Interviewer: How does a binder cover an oily helical surface while satisfying the charged and polar groups around it? That is the problem this site on Ascovirus Bro11 poses for a 68-residue minibinder.

The target sequence is: MVSLITDRYVWNDEDSEVQILQIQRNKRTTDSVPVFNYDYYIPAEQVANILGYEDTTLAIERHVNIRLVRLWGHLMSMLKNSSDKTLKESYDALSVPSHWRFDTRFVSVVGVYALIVHSDNATRADDFHTWFFDSVLSNVISSTTMRDIMLGIFDR

The starting design is: NFEFLKNLSPSTLYRIYKEFKDAFLQAMKRILEAIDSGDESAITEEDLEILEEFFEFFKFYLPVLAEQ

Computed backbone of the complex, before any changes:
């Protein structure tokens, strides 16, 4: 199943939408109980803008390892061509924002932290981190998902 | 194990939650440094344990926060 979660972040009267693409994956464990994991992707330029980076493209290129970045076109192709019927059907029902381009960059949760920790504006970064931790990460609760993302990065 | 947290006041739980949030940020910083260096061995079992403990704590903490 794929879902688009939209939330709002406000800092100093600046109102921003935060879009979170949630992709459900089946994952087998060594135990006989299947565990369902989610991948989360957030538009990278939106995060960089919220954090106050002047050149958002440069910020992403400098601070976010390529392993933490996905292009919308690649995500879209994976979803449209999936053999998982539930994933494909949920994608077909998804209301994709019209401004997303093939080369629109998305970051994983770890990629969001790359932008947070490199920000020159500590007060703004701390405020966004508090919101992200409280509002977004509460929906990403699976230690298996985070551990597997980390381990998978180095298996490449 | 976080079962002892069920008996704590909301203000004490919020303080512990904030401490975990800060520890989670520091663990993420070390993980990002390991990713950038390409050195998987720089990611410690302690860093992964902090991430796992946070998720277990957060599962417990969310129901208590909903009462506030």
């Amino acid at each position: 199943m794929v879902s688009l979660i939209t939330d709002r972040y406000v800092w100093n009267d600046e109102d921003s939408e935060v879009q979170i693409l949630q992709i459900q994956r089946n994952k087998r464990t060594t135990d006989s109980v299947p565990v369902f994991n989610y991948d989360y992707y957030i538009p990278a330029e939106q995060v960089a803008n919220i954090l106050g980076y002047e050149d958002t493209t440069l910020a992403i290129e400098r601070h976010v390892n390529i392993r933490l970045v996905r292009l919308w076109g690649h995500l879209m192709s994976m979803l449209k061509n999936s053999s998982d019927k539930t994933l494909k059907e949920s994608y077909d029902a998804l209301s994709v924002p019209s401004h997303w381009r093939f080369d629109t960059r998305f970051v994983s949760v770890v990629g969001v932290y790359a932008l947070i920790v490199h920000s020159d504006n500590a007060t703004r970064a701390d405020d966004f981190h508090t919101w992200f931790f409280d509002s977004v990460l509460s929906n990403v609760i699976s230690s298996t998902t985070m551990r597997d993302i980390m381990l998978g990065i180095f298996d490449r | 194990n976080f079962e002892f947290l069920k008996n704590l006041s909301p203000s004490t739980l919020y303080r512990i939650y904030k401490e975990f949030k800060d520890a989670f940020l520091q663990a993420m910083k070390r993980i990002l440094e390991a990713i950038d260096s390409g050195d998987e061995s720089a990611i410690t079992e302690e860093d992964l344990e902090i991430l796992e403990e946070f998720f277990e704590f957060f599962k417990f903490y969310l129901p208590v926060l909903a009462e506030q």

Designer: It lays two helices across target Tyr113, Phe133 and Met150, with glutamates reaching target Arg147. All structures and binding outcomes here are computed predictions, not measurements.

Interviewer: What happens with p.Leu32Glu/p.Leu48Val in the binder?

Designer: Leu32, in the first helix, touches target Val110, Tyr113 and Ala114; Leu48, in the second, touches target Arg147. Computed binding drops sharply, and no reliable complex emerges. Burying a carboxylate is probably costly, though either edit could be responsible.

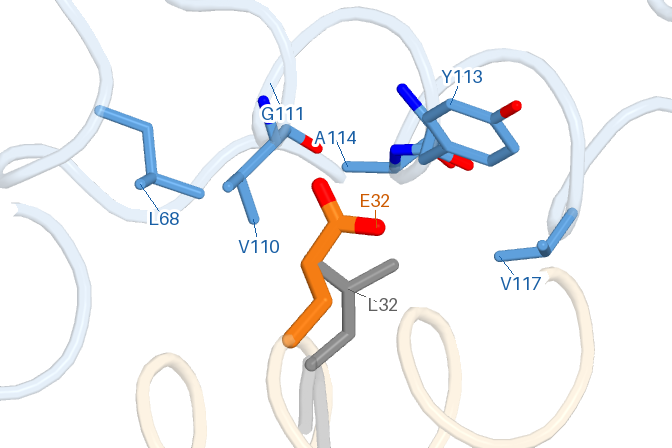
The p.Leu32Glu edit, overlaid on the earlier pose near target Val110 and Tyr113, with the old side chain gray, the new orange and target residues blue. Only one of the repeated predictions is pictured each time, with dashes for its possible hydrogen bonds; only those that persist from model to model count as bonds in the text.

Interviewer: And p.Phe24Val/p.Leu32Phe?

Designer: Leu32 changes again, along with first-helix Phe24, which meets target Tyr113, Phe133 and Leu137. The predicted loss is large, and the binder's placement is uncertain. Valine may leave a gap while the new ring crowds position 32.

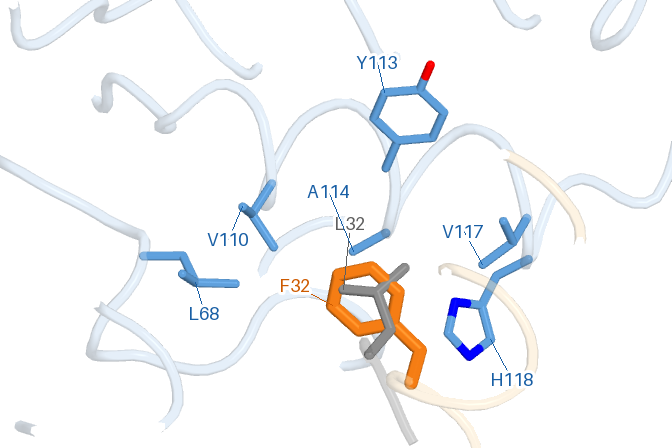
The p.Leu32Phe edit near target Val110, Tyr113 and Ala114.

Interviewer: What about p.Leu48Met/p.Phe58Ile?

Designer: On the second helix, Leu48 touches target Arg147, and Phe58 target Ser138 and Ile141. Predicted binding is essentially unchanged, so the starting sequence remains the working design. Methionine finds target Met150 and isoleucine target Phe133, apparently an even trade.

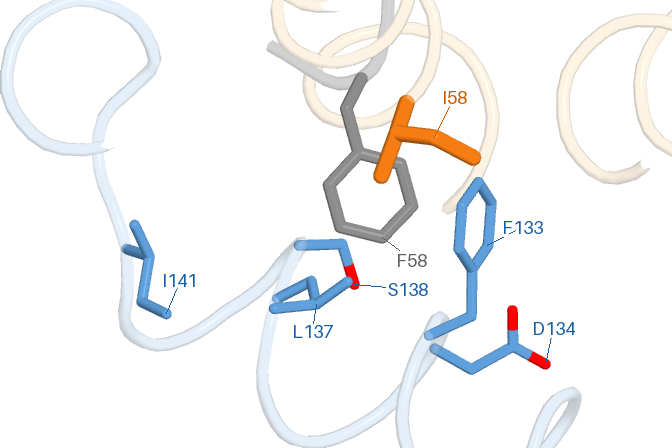
The p.Phe58Ile edit near target Phe133, Ser138 and Ile141.

Interviewer: How does p.Met28Leu/p.Glu40Trp fare?

Designer: First-helix Met28 rests against target Val110, Tyr113 and Met146; Glu40, in the loop, against target Phe154. This mutant comes out far behind in the prediction. Without a trustworthy pose, contacts cannot explain why.

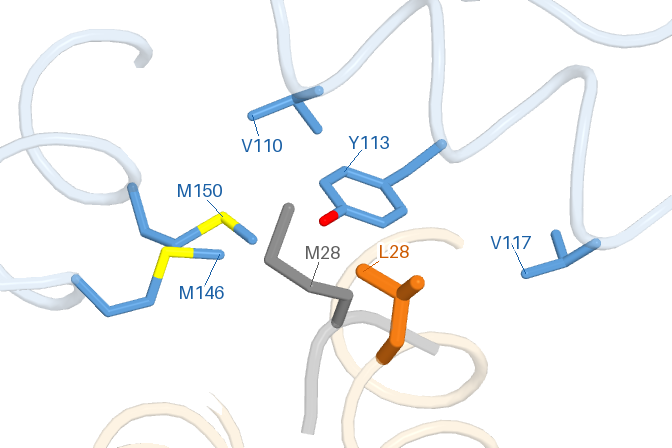
The p.Met28Leu edit near target Val110, Tyr113 and Met146.

Interviewer: And p.Phe54Tyr/p.Phe58Tyr?

Designer: Both second-helix rings acquire a hydroxyl. Phe54 touches target Phe133, and Phe58 target Ser138 and Ile141. Computed binding goes up, and this becomes the working design. Tyr54 hydrogen-bonds to the target backbone at Phe133 and Ser138, and Tyr58 to target Asp134. Tyrosine probably suits this partly polar patch by adding hydrogen bonds while keeping aromatic packing.

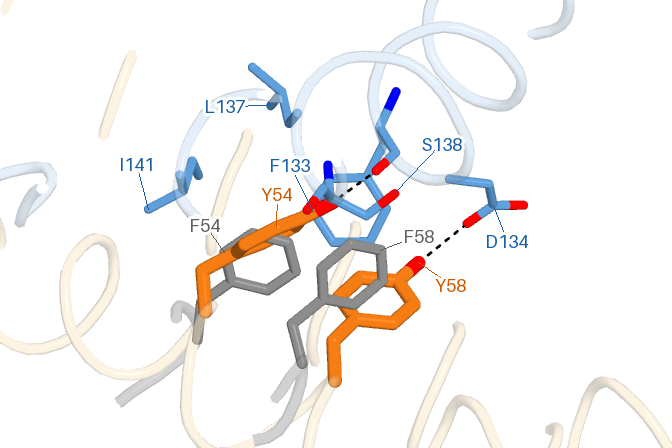
The p.Phe54Tyr/p.Phe58Tyr edits near target Phe133, Asp134 and Ser138.

Interviewer: What does p.Ile35Val/p.Glu40Lys do?

Designer: Ile35, late in the first helix, contacts target Asn65, Leu68, Ile153 and Phe154; Glu40 also touches that phenylalanine. There is a predicted gain, and both edits carry forward. Val35 trades target Phe154 for Arg67. Lys40 forms a salt bridge with target Asp155 and hydrogen-bonds to the backbone of target Leu151. Reversing the charge near an aspartate plausibly helps, though its effect is not isolated.

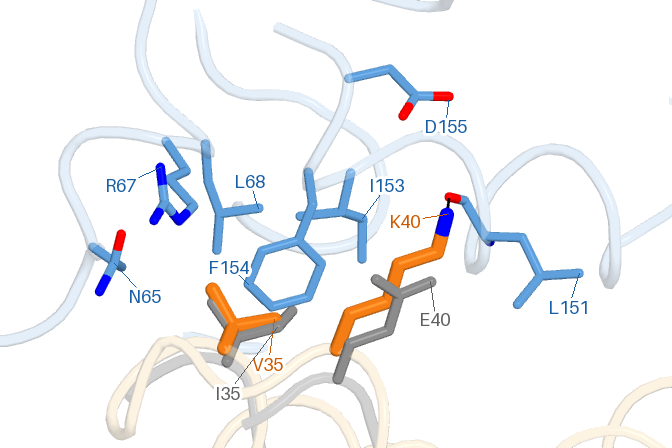
The p.Ile35Val/p.Glu40Lys edits near target Leu68, Phe154 and Asp155.

Interviewer: What about p.Leu25Ser/p.Met28Trp?

Designer: First-helix Leu25 covers target Tyr113 and His129, while Met28 now touches target Tyr113 and Met150. Predicted binding is greatly reduced. Serine only grazes the tyrosine. Tryptophan reaches further, to target Val109 and Phe133, but binder Lys29 and Leu32 lose contacts, suggesting that its bulk displaces the helix.

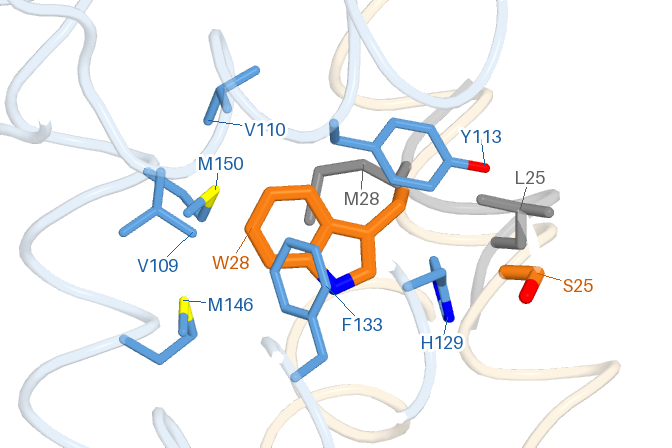
The p.Leu25Ser/p.Met28Trp edits near target Tyr113, His129 and Met150.

Interviewer: And p.Phe24Thr/p.Phe55Trp?

Designer: Phe24 meets target Tyr113 and Phe133; second-helix Phe55 meets target Phe133, Leu137, Ser138 and Ile141. Computed binding goes down. Trp55 hydrogen-bonds to the target backbone, but Thr24 loses target Tyr113 and binder Tyr58 loses packing. The lost aromatic contacts may outweigh the new bonds.

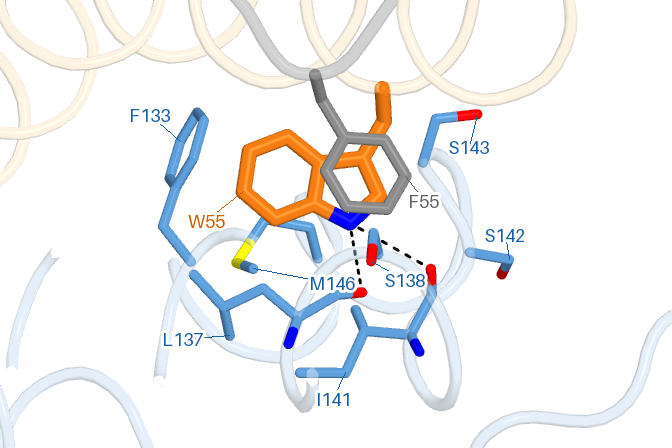
The p.Phe55Trp edit near target Leu137, Ile141 and Met146.

Interviewer: How does p.Ile31Phe/p.Glu52Trp compare?

Designer: First-helix Ile31 touches target Met150, and second-helix Glu52 pairs with target Arg147. The result is a large predicted loss. Phe31 adds target Val110 and Ile153, while Trp52 lies against target Ser143 with no salt bridge. Crowding and the missing charge pair could both contribute.

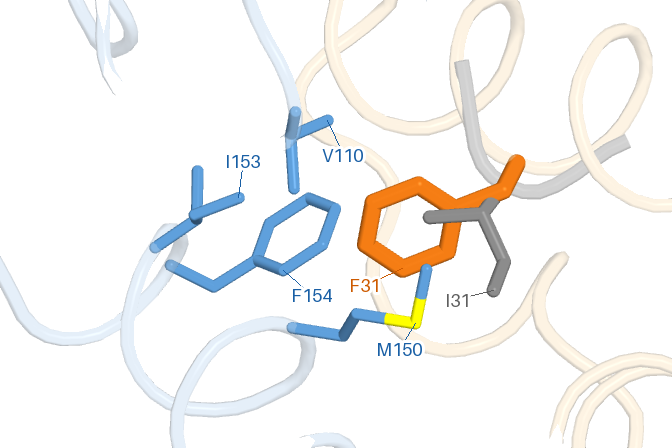
The p.Ile31Phe edit near target Val110, Met150 and Ile153.

Interviewer: And p.Phe55Asn/p.Lys59Thr?

Designer: Phe55 covers the patch around target Leu137; Lys59, a turn along, has no stable partner. Computed binding stays about level, and neither edit is kept. Asn55 still touches target Phe133 and Ile141, so a ring seems dispensable here.

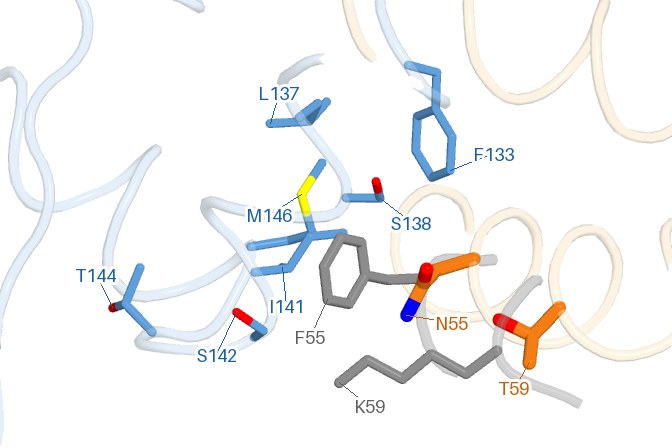
The p.Phe55Asn/p.Lys59Thr edits near target Phe133 and Ile141.

Interviewer: What happens with p.Lys21Glu/p.Asp36Tyr?

Designer: Both sit in the first helix. Lys21 pairs with target Asp126, touches His129 and hydrogen-bonds to Thr130; Asp36 hydrogen-bonds to target Asn65. Predicted binding falls steeply, leaving no dependable pose. Glutamate probably repels the target aspartate, although the tyrosine may also matter.

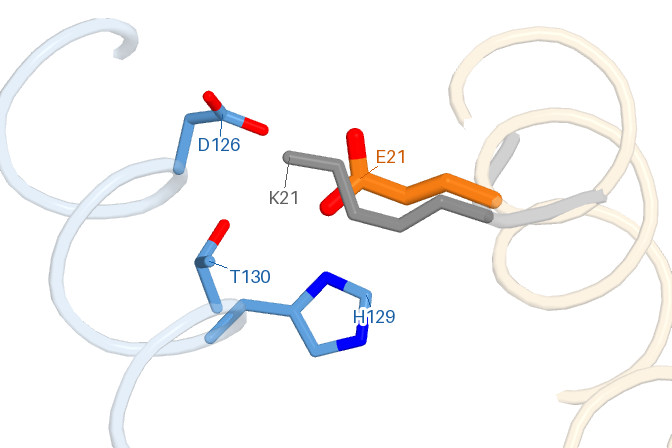
The p.Lys21Glu edit, overlaid on the earlier pose near target Asp126, His129 and Thr130.

Interviewer: And p.Val35Leu/p.Lys40Leu?

Designer: Val35 contacts target Asn65, Arg67, Leu68 and Ile153; Lys40 engages target Leu151, Phe154 and Asp155. The mutant comes out behind in the prediction. Leu35 loses target Arg67 and Ile153, and Leu40 retains only target Phe154. Hydrophobic contact alone may not replace the salt bridge.

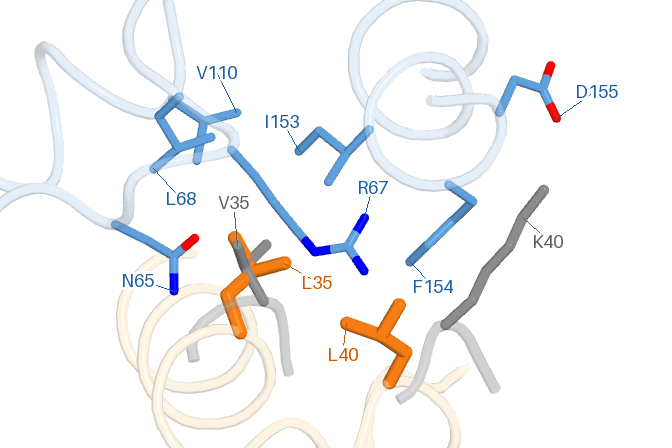
The p.Val35Leu/p.Lys40Leu edits near target Asn65, Leu68 and Asp155.

Interviewer: What about p.Leu32Val/p.Leu62Lys?

Designer: Leu32 touches target Val110, Tyr113, Ala114 and Val117; second-helix Leu62 now lacks a steady partner. Predicted binding is improved, and both edits join the working design. Val32 keeps target Tyr113 and Ala114, while Lys62 hydrogen-bonds to target Asn139. An easier fit or that new bond may explain it, even though binder Asp36 and Tyr58 lose hydrogen bonds.

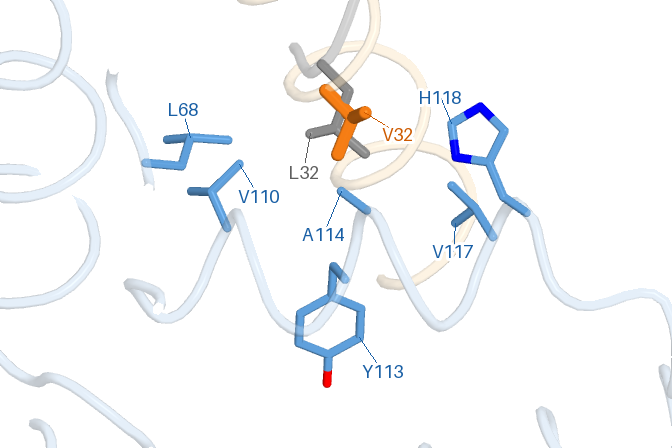
The p.Leu32Val edit near target Tyr113 and Ala114.

Interviewer: How does p.Met28Tyr/p.Glu45Asp fare?

Designer: Met28 sits against target Tyr113 and Met150, and second-helix Glu45 pairs with target Arg147. Computed binding goes far down. Tyr28 adds target Val110 and Asp45 keeps the salt bridge, though binder Glu52 loses packing against the arginine. These contacts explain little; the ring may be too bulky.

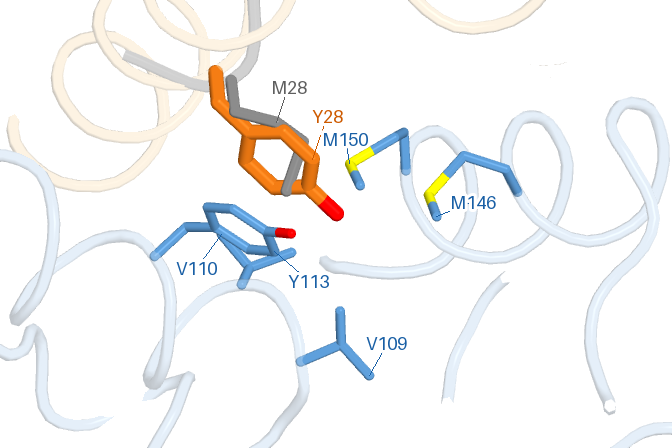
The p.Met28Tyr edit near target Val110, Tyr113 and Met150.

Interviewer: And p.Met28Leu/p.Glu49Arg?

Designer: Met28 has those same partners, and second-helix Glu49 only brushes target Arg147. The prediction is roughly a tie, so the working design stands. Leu28 keeps both contacts and adds target Met146, while Arg49 stays peripheral. Leucine seems tolerated, which casts suspicion on p.Glu40Trp in the earlier pairing, although the background differs.

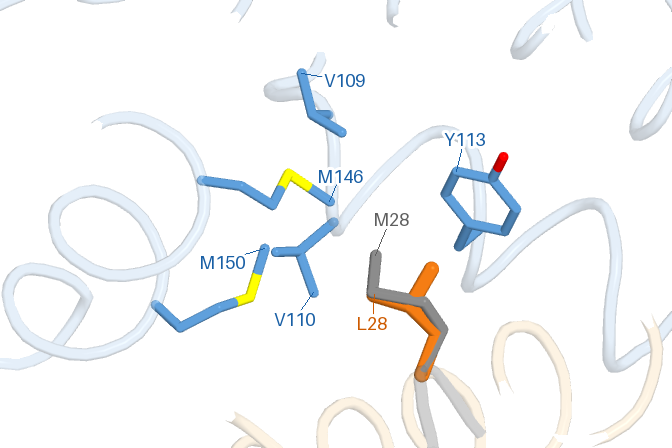
The p.Met28Leu edit near target Tyr113, Met146 and Met150.

Interviewer: What does p.Lys21Arg/p.Ile43Thr do?

Designer: Lys21 engages target Asp126, His129 and Thr130; Ile43, in the loop, leans on target Phe154. Predicted binding is much reduced. Arg21 keeps the salt bridge but loses target Thr130, Thr43 scarcely reaches the phenylalanine, and binder Tyr17 loses its hydrogen bond to target Asp134. Either lysine's geometry or the loop's hydrophobic contact could be important.

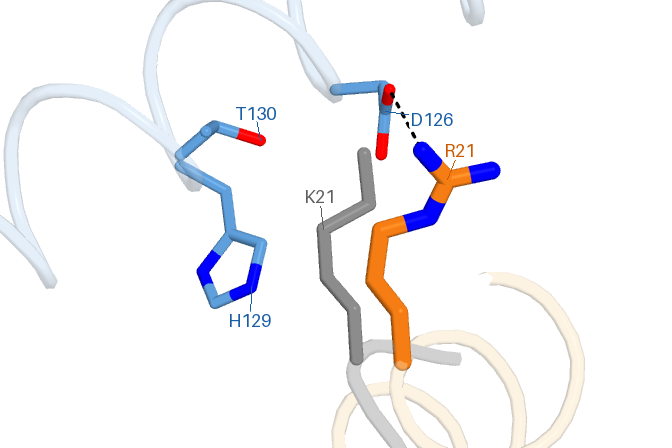
The p.Lys21Arg edit near target Asp126, His129 and Thr130.

Interviewer: Which design is best overall?

Designer: The one carrying p.Leu32Val/p.Ile35Val/p.Glu40Lys/p.Phe54Tyr/p.Phe58Tyr/p.Leu62Lys. It comes out far ahead of the start in the prediction, with a confidently modelled interface.

Its sequence is: NFEFLKNLSPSTLYRIYKEFKDAFLQAMKRIVEAVDSGDKSAITEEDLEILEEYFEFYKFYKPVLAEQ

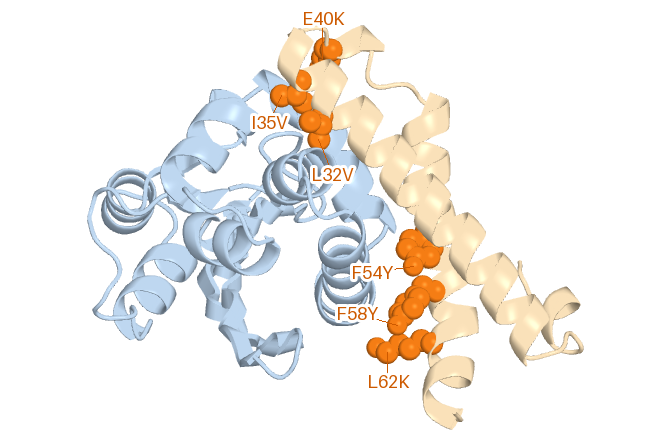
The whole final complex, with the target pale blue, the binder pale orange and side chains that differ from the start as orange spheres.

Interviewer: So what does this target want from a binder?

Designer: The edits come in pairs, so individual preferences are inferences. The predictions favor a hydrophobic first-helix face over target Tyr113, Phe133 and Met150: phenylalanine at binder position 24, leucine at 25, methionine or leucine at 28, isoleucine at 31, and valines at 32 and 35. In the loop, Ile43 covers target Phe154. Tyrosines are favored at binder positions 54 and 58, although their hydrogen bonds do not persist in the final model.

Around that core, the predictions favor lysines at binder positions 21, 40 and 62, facing target Asp126, Asp155 and Asn139, and glutamates at 45 and 52, facing target Arg147. They disfavor aromatic bulk at binder positions 28, 31 and 32, small replacements at 24 and 25, negative charge at 21 or 32, and trading a salt bridge for a hydrophobic side chain.